A lysine on an exposed strand edge is the most distinctive residue of this site on the Felidae small ubiquitin-related modifier 2-like protein. It offers both a positive charge and backbone hydrogen bonds, and beside its strand lie a hydrophobic groove and a helix bearing another lysine.

Target sequence: MGDEKPMEGVKTESNDYSNLKMVGQNASVGQFSIKMHISLSKIMEAYCEQQDLSMRQIRFQSDGQPINATDTPAQLDMEDEDTIMGSRI

Starting minibinder, 67 residues: PELEVDARAGALVTVELPDGRVVFIASDDDNGEPEPDVVARPAGATVTPSDDPPSPNIRRYTIRLPD

This is the structural model for those sequences.
């Protein structure tokens, strides 16, 4: 009855999450989950604060494409399990 | 192991784990949902929003670390 019923991925929700990976130069930085319409600036700011770096010291890229502070996963057409690379300039 | 953290709705909270790793949780009160806007966590860690938060202004999350 409720075995595999509603989670066939057929639900259309406006609050879809993307599970993204953040890869830094000095080892694994972990994973993050973000709603598709939330600005990536929140993650970039959190990462910089954790690493004690300025946003100007790090370049964030997804699949070789630069990420702007106002970009969202939806705007970048990111998929689940995509990777964001943080490279020091 | 599990940790519990409280975060104000609409705030970014940084949680330092006992092993020195860090979890970031950004909560947004614009939609009133218990799920956070952004969770940054170590590989293998999970963050689960509580169904019964302590107050309307506070979100409660359970951080589960891999063994």
């Amino acid at each position: 009855m409720g075995d595999e019923k509603p989670m066939e991925g057929v639900k259309t929700e406006s609050n879809d999450y993307s599970n993204l990976k953040m890869v830094g130069q000095n080892a694994s930085v972990g994973q993050f989950s973000i709603k598709m319409h939330i600005s990536l600036s929140k993650i970039m700011e959190a990462y910089c604060e954790q690493q004690d770096l300025s946003m100007r010291q790090i370049r964030f890229q997804s699949d070789g494409q630069p990420i702007n502070a106002t970009d969202t996963p939806a705007q970048l057409d990111m998929e689940d399990e995509d990777t964001i690379m943080g490279s020091r300039i | 192991p599990e940790l519990e953290v409280d975060a104000r709705a609409g705030a970014l909270v940084t949680v330092e784990l006992p092993d020195g790793r860090v979890v970031f949780i950004a909560s947004d009160d614009d939609n009133g949902e218990p799920e956070p806007d952004v969770v940054a966590r170590p590989a293998g860690a999970t963050v689960t929003p509580s169904d019964d938060p302590p107050s309307p202004n506070i979100r409660r999350y359970t951080i589960r670390l891999p063994d």

The binder's fourth strand paired with the target's Q31, S33 and K35, and its V38 sat against the target's I34 and I43. Its second and third strands faced the helix. Each trial altered the template, meaning the best binder so far. All structures and changes in binding described here were predicted, not measured.

## Trial 1: R41->H/S50->A

Binder R41 held target Q31 by backbone and side chain, while S50 had no lasting contact. When both changes were modeled, the stability of the complex was essentially unaffected, and the template stayed. H41 kept just the backbone bond, suggesting that arginine's extra contacts added little.

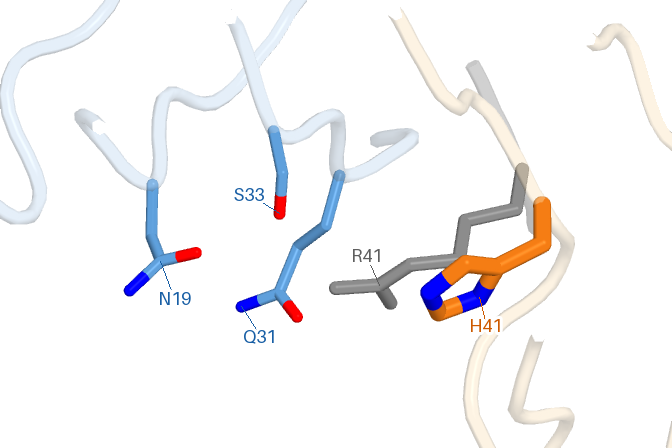
R41->H near target N19, Q31 and S33, with the old side chain gray, the new one orange and target residues blue. The close-ups each come from a single predicted structure, whose polar contacts are dashed; the description keeps to bonds found in a majority of the models.

## Trial 2: F24->A/R41->H

Binder F24 lay against target A46 and Q50, and R41 against Q31. Against the template, this pair likely won on binding, and it was carried forward. A24 still touched A46, H41 reached the target's E8 and G9, and binder L12 and T14 gained contacts along the helix. Removing the ring may have let the sheet settle closer; trial 1 hinted that histidine was not the main cause.

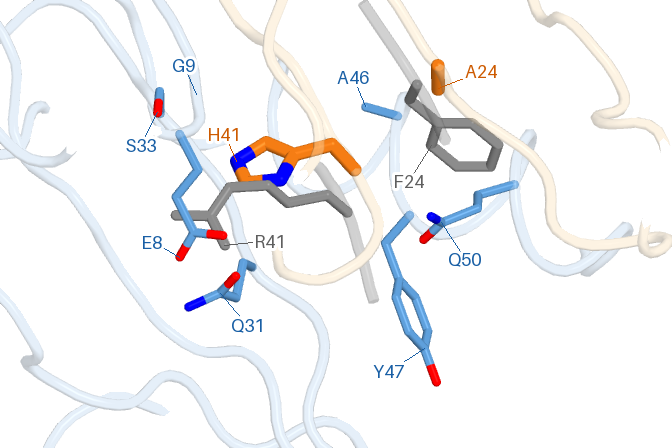
F24->A/R41->H with target E8, G9, Q31, A46 and Q50.

## Trial 3: E35->N/V39->T/A40->M

Binder E35 touched target V10, Y17 and K35, V39 paired with S33, and A40 rested on F32. The computed outcome was a greatly destabilized complex, and the template stood. No reliable binding geometry emerged. Methionine may have crowded F32, though the other changes could also have been responsible.

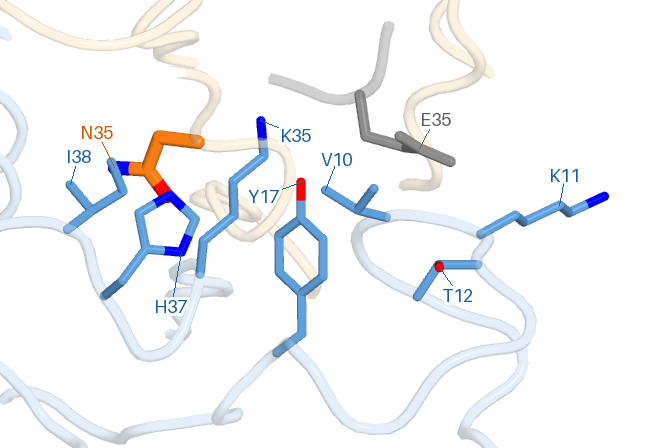
E35->N laid onto the earlier pose, near target V10, Y17 and K35.

## Trial 4: D28->Y/P36->W

Binder D28 grazed target K35, while P36 touched V10 and bonded to Y17 through its backbone. The modeled interface after these changes was far less stable, so both were dropped. The binder could not be placed with certainty. Losing proline may have loosened the loop leading into the pairing strand.

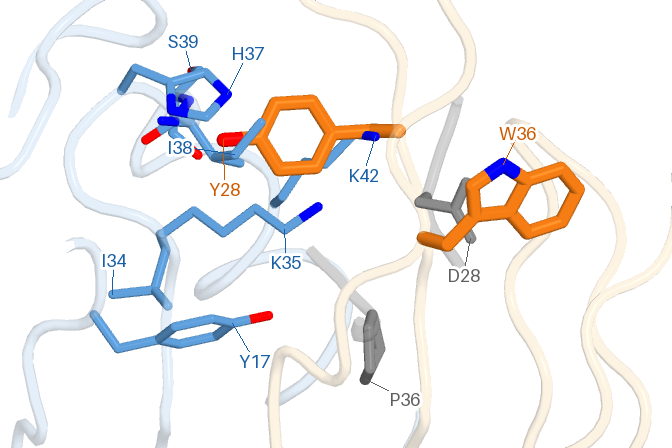
D28->Y/P36->W laid onto the earlier pose, near target Y17, K35 and K42.

## Trial 5: A24->W/D37->N

Binder A24 touched target A46, and D37 formed salt bridges with K35 and K42. Per the model, the pair probably impaired recognition of the target, and it was not kept. N37 still hydrogen-bonded to K35 but, being neutral, lost the bridges. W24 reached the target's I43, yet binder L12 and T14 left E49, as though the ring had wedged sheet and helix apart.

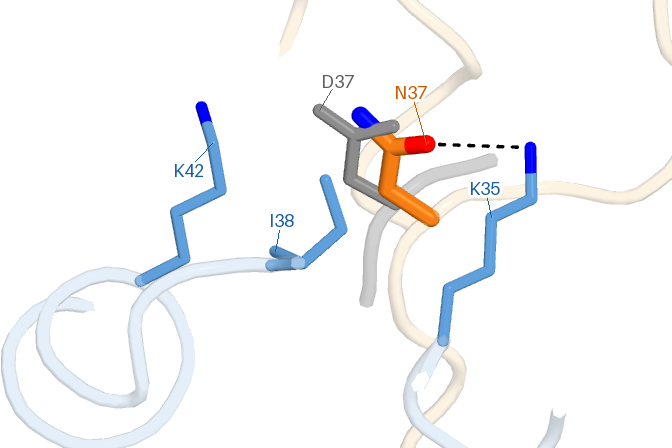
D37->N with target K35, I38 and K42.

## Trial 6: L12->V/E35->A

Binder L12 lay across target E45, A46 and E49, and E35 touched V10, Y17 and K35. When these changes were modeled, the complex was destabilized, and the template remained. The binder adopted a different pose, in which V12 kept the same partners but A35 had none. The truncated glutamate may have cost the loop an anchor.

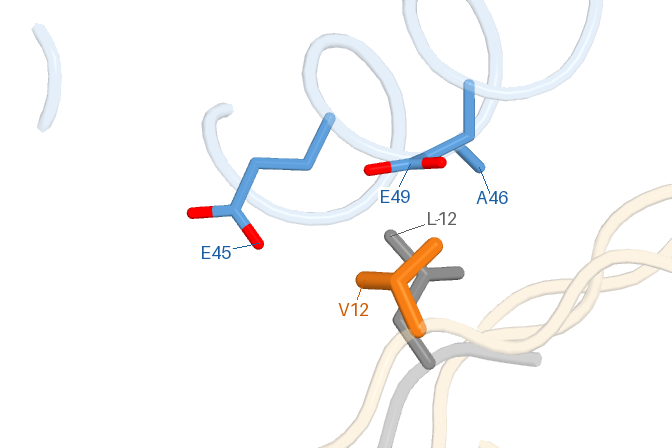
L12->V with target E45, A46 and E49.

## Trial 7: A24->P/E35->M

Binder A24 faced target A46, and E35 lay by V10, Y17 and K35. Against the template, this pair likely lost heavily on binding and was discarded. No dependable pose was found. Proline lacks the backbone NH used in sheet bonding and may have distorted the third strand, while methionine removed a charge near the target's lysines.

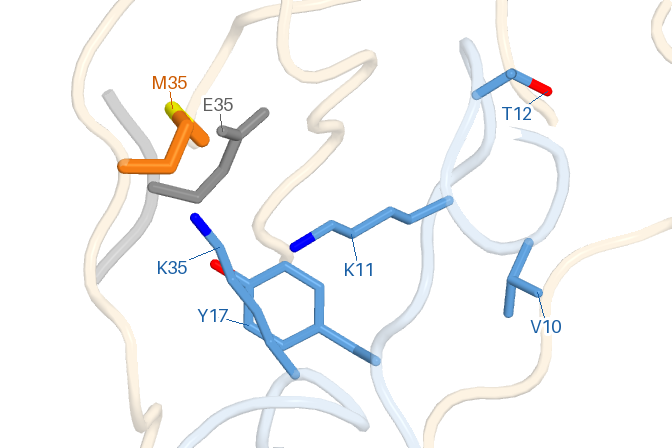
E35->M near target V10, Y17 and K35.

## Trial 8: N31->E/V39->L/H41->N

Binder N31 brushed target K35 and H37, while V39 and H41 paired with S33 and Q31. The predicted outcome was severe destabilization, leaving the template in place. The docking was uncertain, so contacts gave no explanation. Leucine and asparagine favor strands less than the residues they replaced, which may have weakened the pairing.

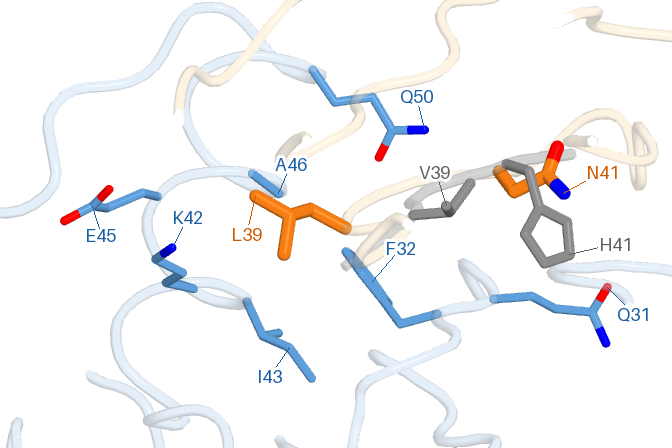
V39->L/H41->N laid onto the earlier pose, with target Q31, F32 and Q50.

## Trial 9: P36->M/D37->F

Binder P36 bonded to target Y17, and D37 bridged K35 and K42. The interface after these changes was predicted to be much less stable, and neither was retained. No convincing arrangement appeared. Phenylalanine could not balance the lysines' charge, and methionine lacked proline's rigidity; either might have mattered.

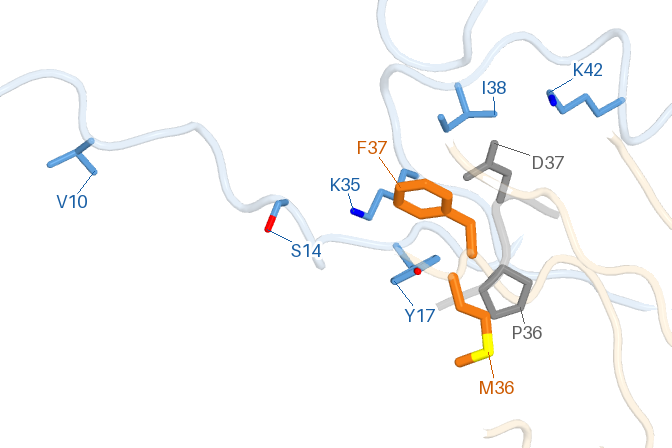
P36->M/D37->F near target Y17, K35 and K42.

## Trial 10: D37->Q/V38->Y

Binder D37 engaged both target lysines, and V38 nestled among I34, K42 and I43. Per the model, the pair probably impaired recognition severely, and the template held. The binder found no well-defined position. Glutamine removed the charge, and tyrosine was plausibly too large for the groove.

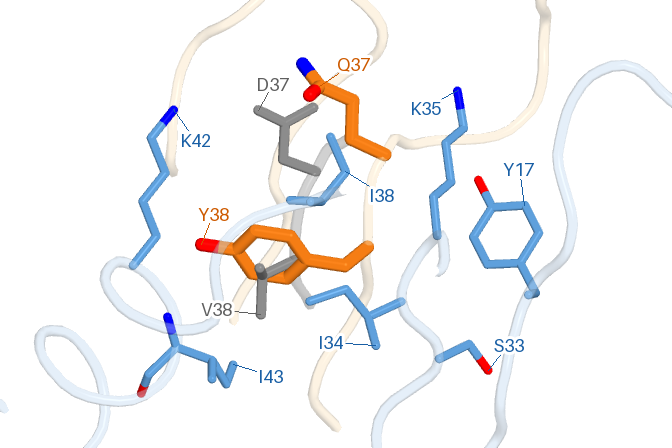
D37->Q/V38->Y near target I34, K35, K42 and I43.

## Trial 11: L12->I/G32->R

Binder L12 covered target E45, A46 and E49, whereas G32 had no regular partner. When the pair was modeled, the complex was stabilized, and this became the template. I12 kept leucine's partners, and R32 made no lasting contact. Elsewhere, binder D28 gained a salt bridge to target K35, and binder A24 and A43 reached Q50 and Q31, respectively. The benefit seemed indirect, perhaps from a firmer strand or loop.

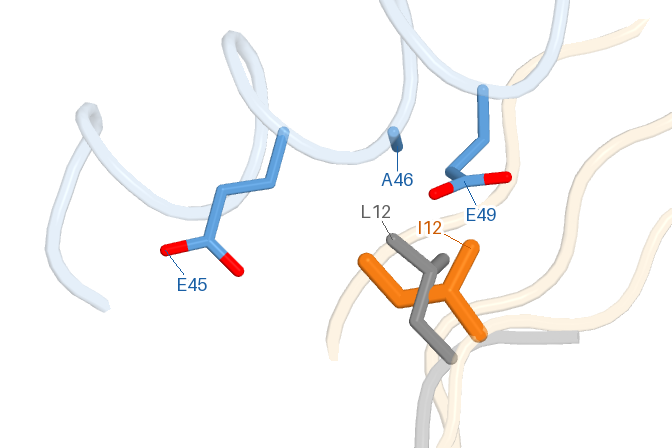
L12->I with target E45, A46 and E49.

## Trial 12: E33->R/E35->D/A45->G

Binder E33 formed a salt bridge with target K35, E35 touched T12, Y17 and K35, and A45 bonded to G9. Against the template, the trio likely lost badly on binding and was set aside. The pose shifted, none of the new residues held the target, and binder D28 lost its bridge. Repulsion between binder R33 and target K35 was one plausible cause.

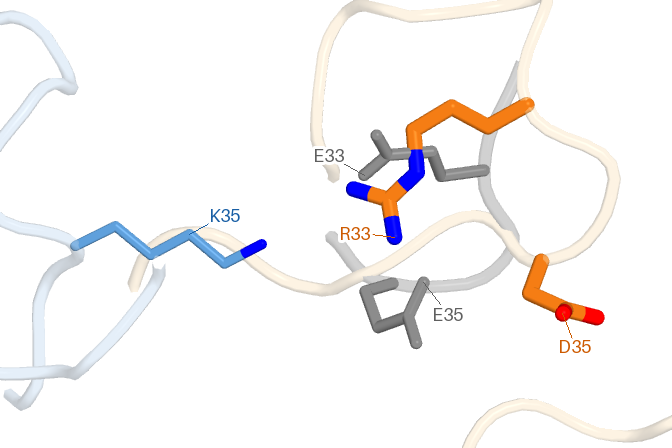
E33->R/E35->D near target K35, with the old binder laid onto the new pose.

## Trial 13: E33->D/A40->S/T48->E

Binder E33 bridged to target K35, A40 touched F32 and Q50, and T48 touched K11. The computed outcome was a greatly stabilized complex, and all three changes entered the template. D33 kept the bridge, S40 stayed on F32 while hydrogen-bonding to Q50, and E48 had no stable partner. Binder V38 also gained target A46, and H41 gained F32. A small hydroxyl plausibly suited this tight, partly polar spot, although serine's share was not isolated.

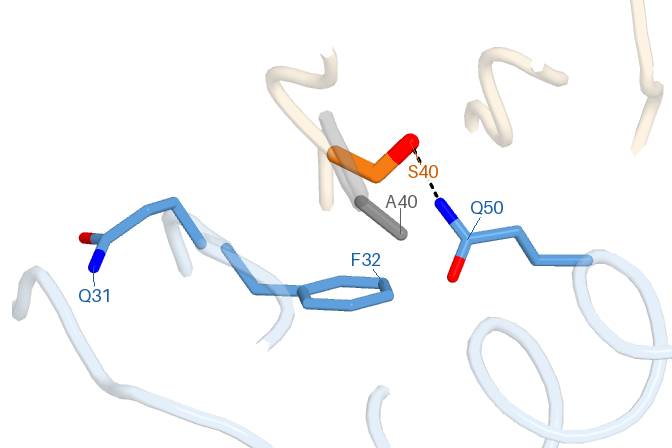
A40->S with target Q31, F32 and Q50.

## Trial 14: I12->H/H41->F

Binder I12 spanned target E45, A46 and E49, while H41 touched Q31 and F32 and hydrogen-bonded to S33. The modeled interface after these changes was far less stable, so the template stayed. H12 bonded to E45 but left A46 and E49, and F41 kept only the backbone bond to Q31. Histidine apparently covered the helix poorly, and phenylalanine had no polar group for S33.

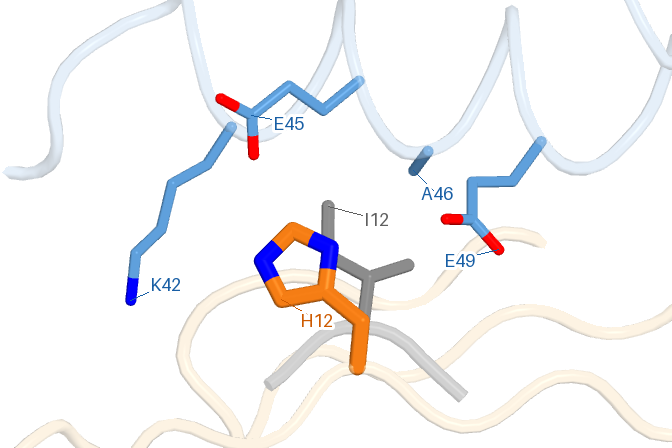
I12->H with target E45, A46 and E49.

## Trial 15: E35->N/S40->E

Binder E35 bonded to target K35 through its backbone, and S40 met F32 and Q50. Per the model, the pair probably weakened recognition greatly, and it was rejected. Both new residues kept those contacts, and N35 added target T12, but binder I12 lost its hold on the helix. The longer side chain at 40 may have levered the sheet away.

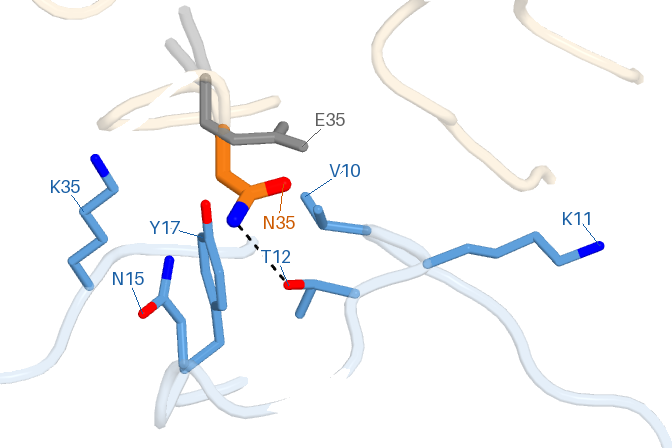
E35->N with target T12, Y17 and K35.

## Trial 16: D33->N/S40->I

Binder D33 bridged to target K35, and S40 hydrogen-bonded to Q50 beside F32. When these changes were modeled, the complex was strongly destabilized, and neither was adopted. N33 only skimmed K35. I40 added target A46 and Y47 but lost the hydrogen bond, while binder V38 left A46 and H41 left F32. Wider contact at one position apparently did not repay the lost polar bonds and neighboring contacts.

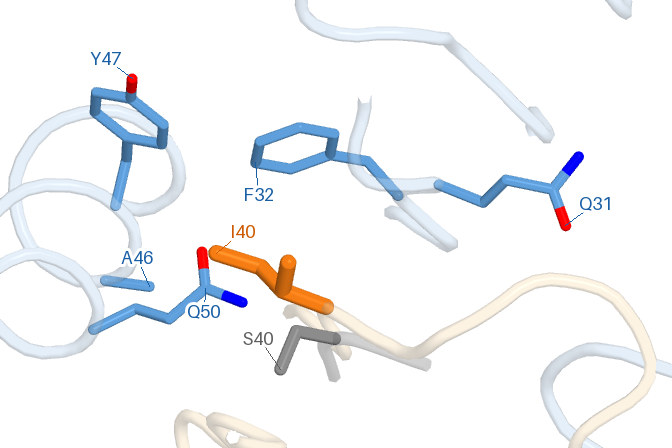
S40->I with target F32, A46, Y47 and Q50.

## Trial 17: P36->K/D37->L

Binder P36 bonded to target Y17, and D37 sat between K35 and K42. Against the template, this pair likely lost by a wide margin on binding and was dropped. No trustworthy pose resulted. Removing an acid and adding a base beside the target's lysines probably turned attraction toward repulsion.

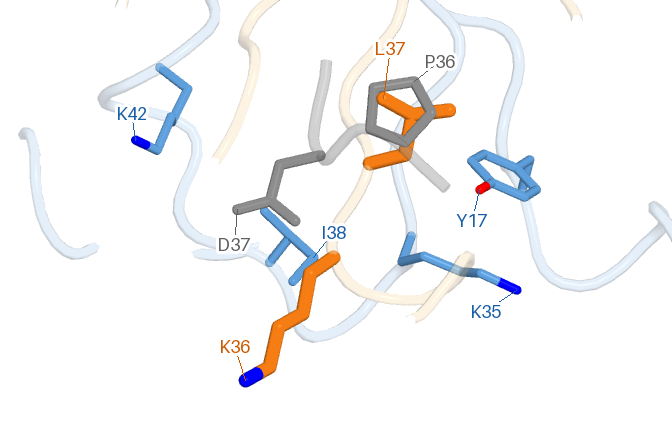
P36->K/D37->L near target Y17, K35 and K42.

## Trial 18: A24->R/S27->F

Binder A24 touched target A46, and S27 made a backbone hydrogen bond with K42. The predicted outcome was a much less stable complex, and the template was kept. The binder's placement was unresolved. Both side chains grew considerably and may have obstructed the approach to the helix.

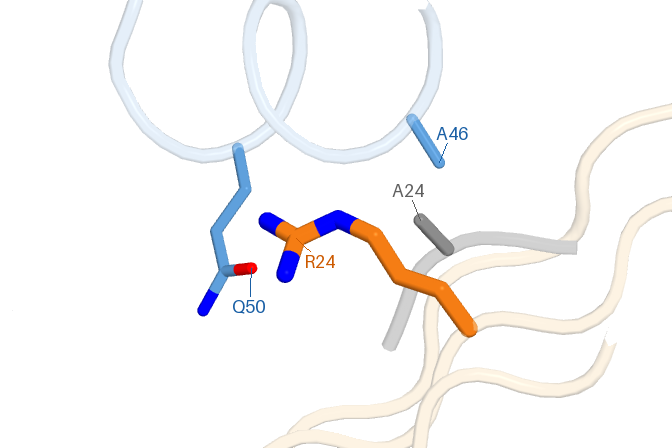
A24->R near target A46 and Q50.

## Trial 19: S27->A/D28->P

Binder S27 bonded to target K42, and D28 bridged to K35. The interface after these changes was predicted to be less stable, and they were not kept. A27 and P28 only grazed the lysines, and binder D29 lost its salt bridge to K42. Besides removing a charge, proline may have bent the acidic loop out of position.

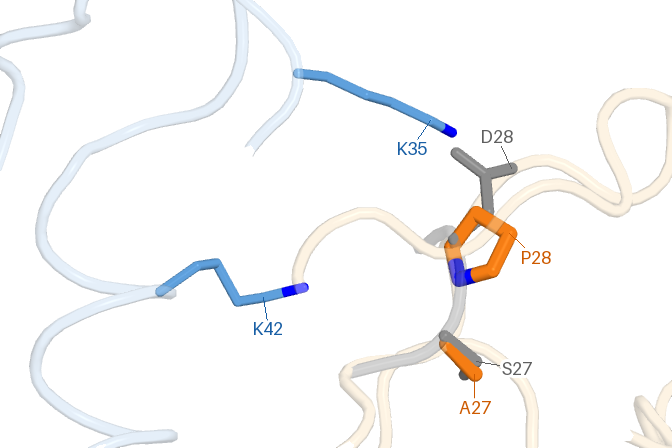
S27->A/D28->P with target K35 and K42.

## The resulting design

The best design came from trial 13 and carried L12->I/F24->A/G32->R/E33->D/A40->S/R41->H/T48->E. It was predicted to bind far better than the start, with a confidently modeled interface.

Final sequence: PELEVDARAGAIVTVELPDGRVVAIASDDDNRDPEPDVVSHPAGATVEPSDDPPSPNIRRYTIRLPD

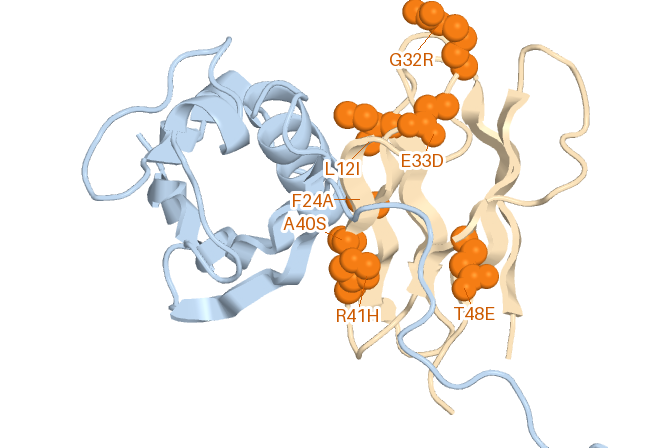
The whole final complex, with the target pale blue, the binder pale orange and side chains that differ from the start as orange spheres.

## What the target wants

The predictions favored a binder strand, positions 37 to 41, paired with target Q31 to K35 and accompanied by acidic loops. Binder D37 bridged both K35 and K42, supported by D28 and D33 at K35 and D29 at K42. Every variant that replaced D37 fared worse, as did those that replaced P36 or E35.

Along that strand, the predictions favored compact valines at 38 and 39, a small residue at 40, preferably serine to meet target Q50, and histidine at 41 to reach target F32 and S33. Facing the helix, they favored isoleucine or leucine at binder position 12 and alanine at 24.

They argued against bulk at binder positions 24, 38 and 40, proline at 24 or 28, and neutral or basic replacements for the acids near the target's lysines. Because changes always came in groups, these preferences for individual positions remain inferences.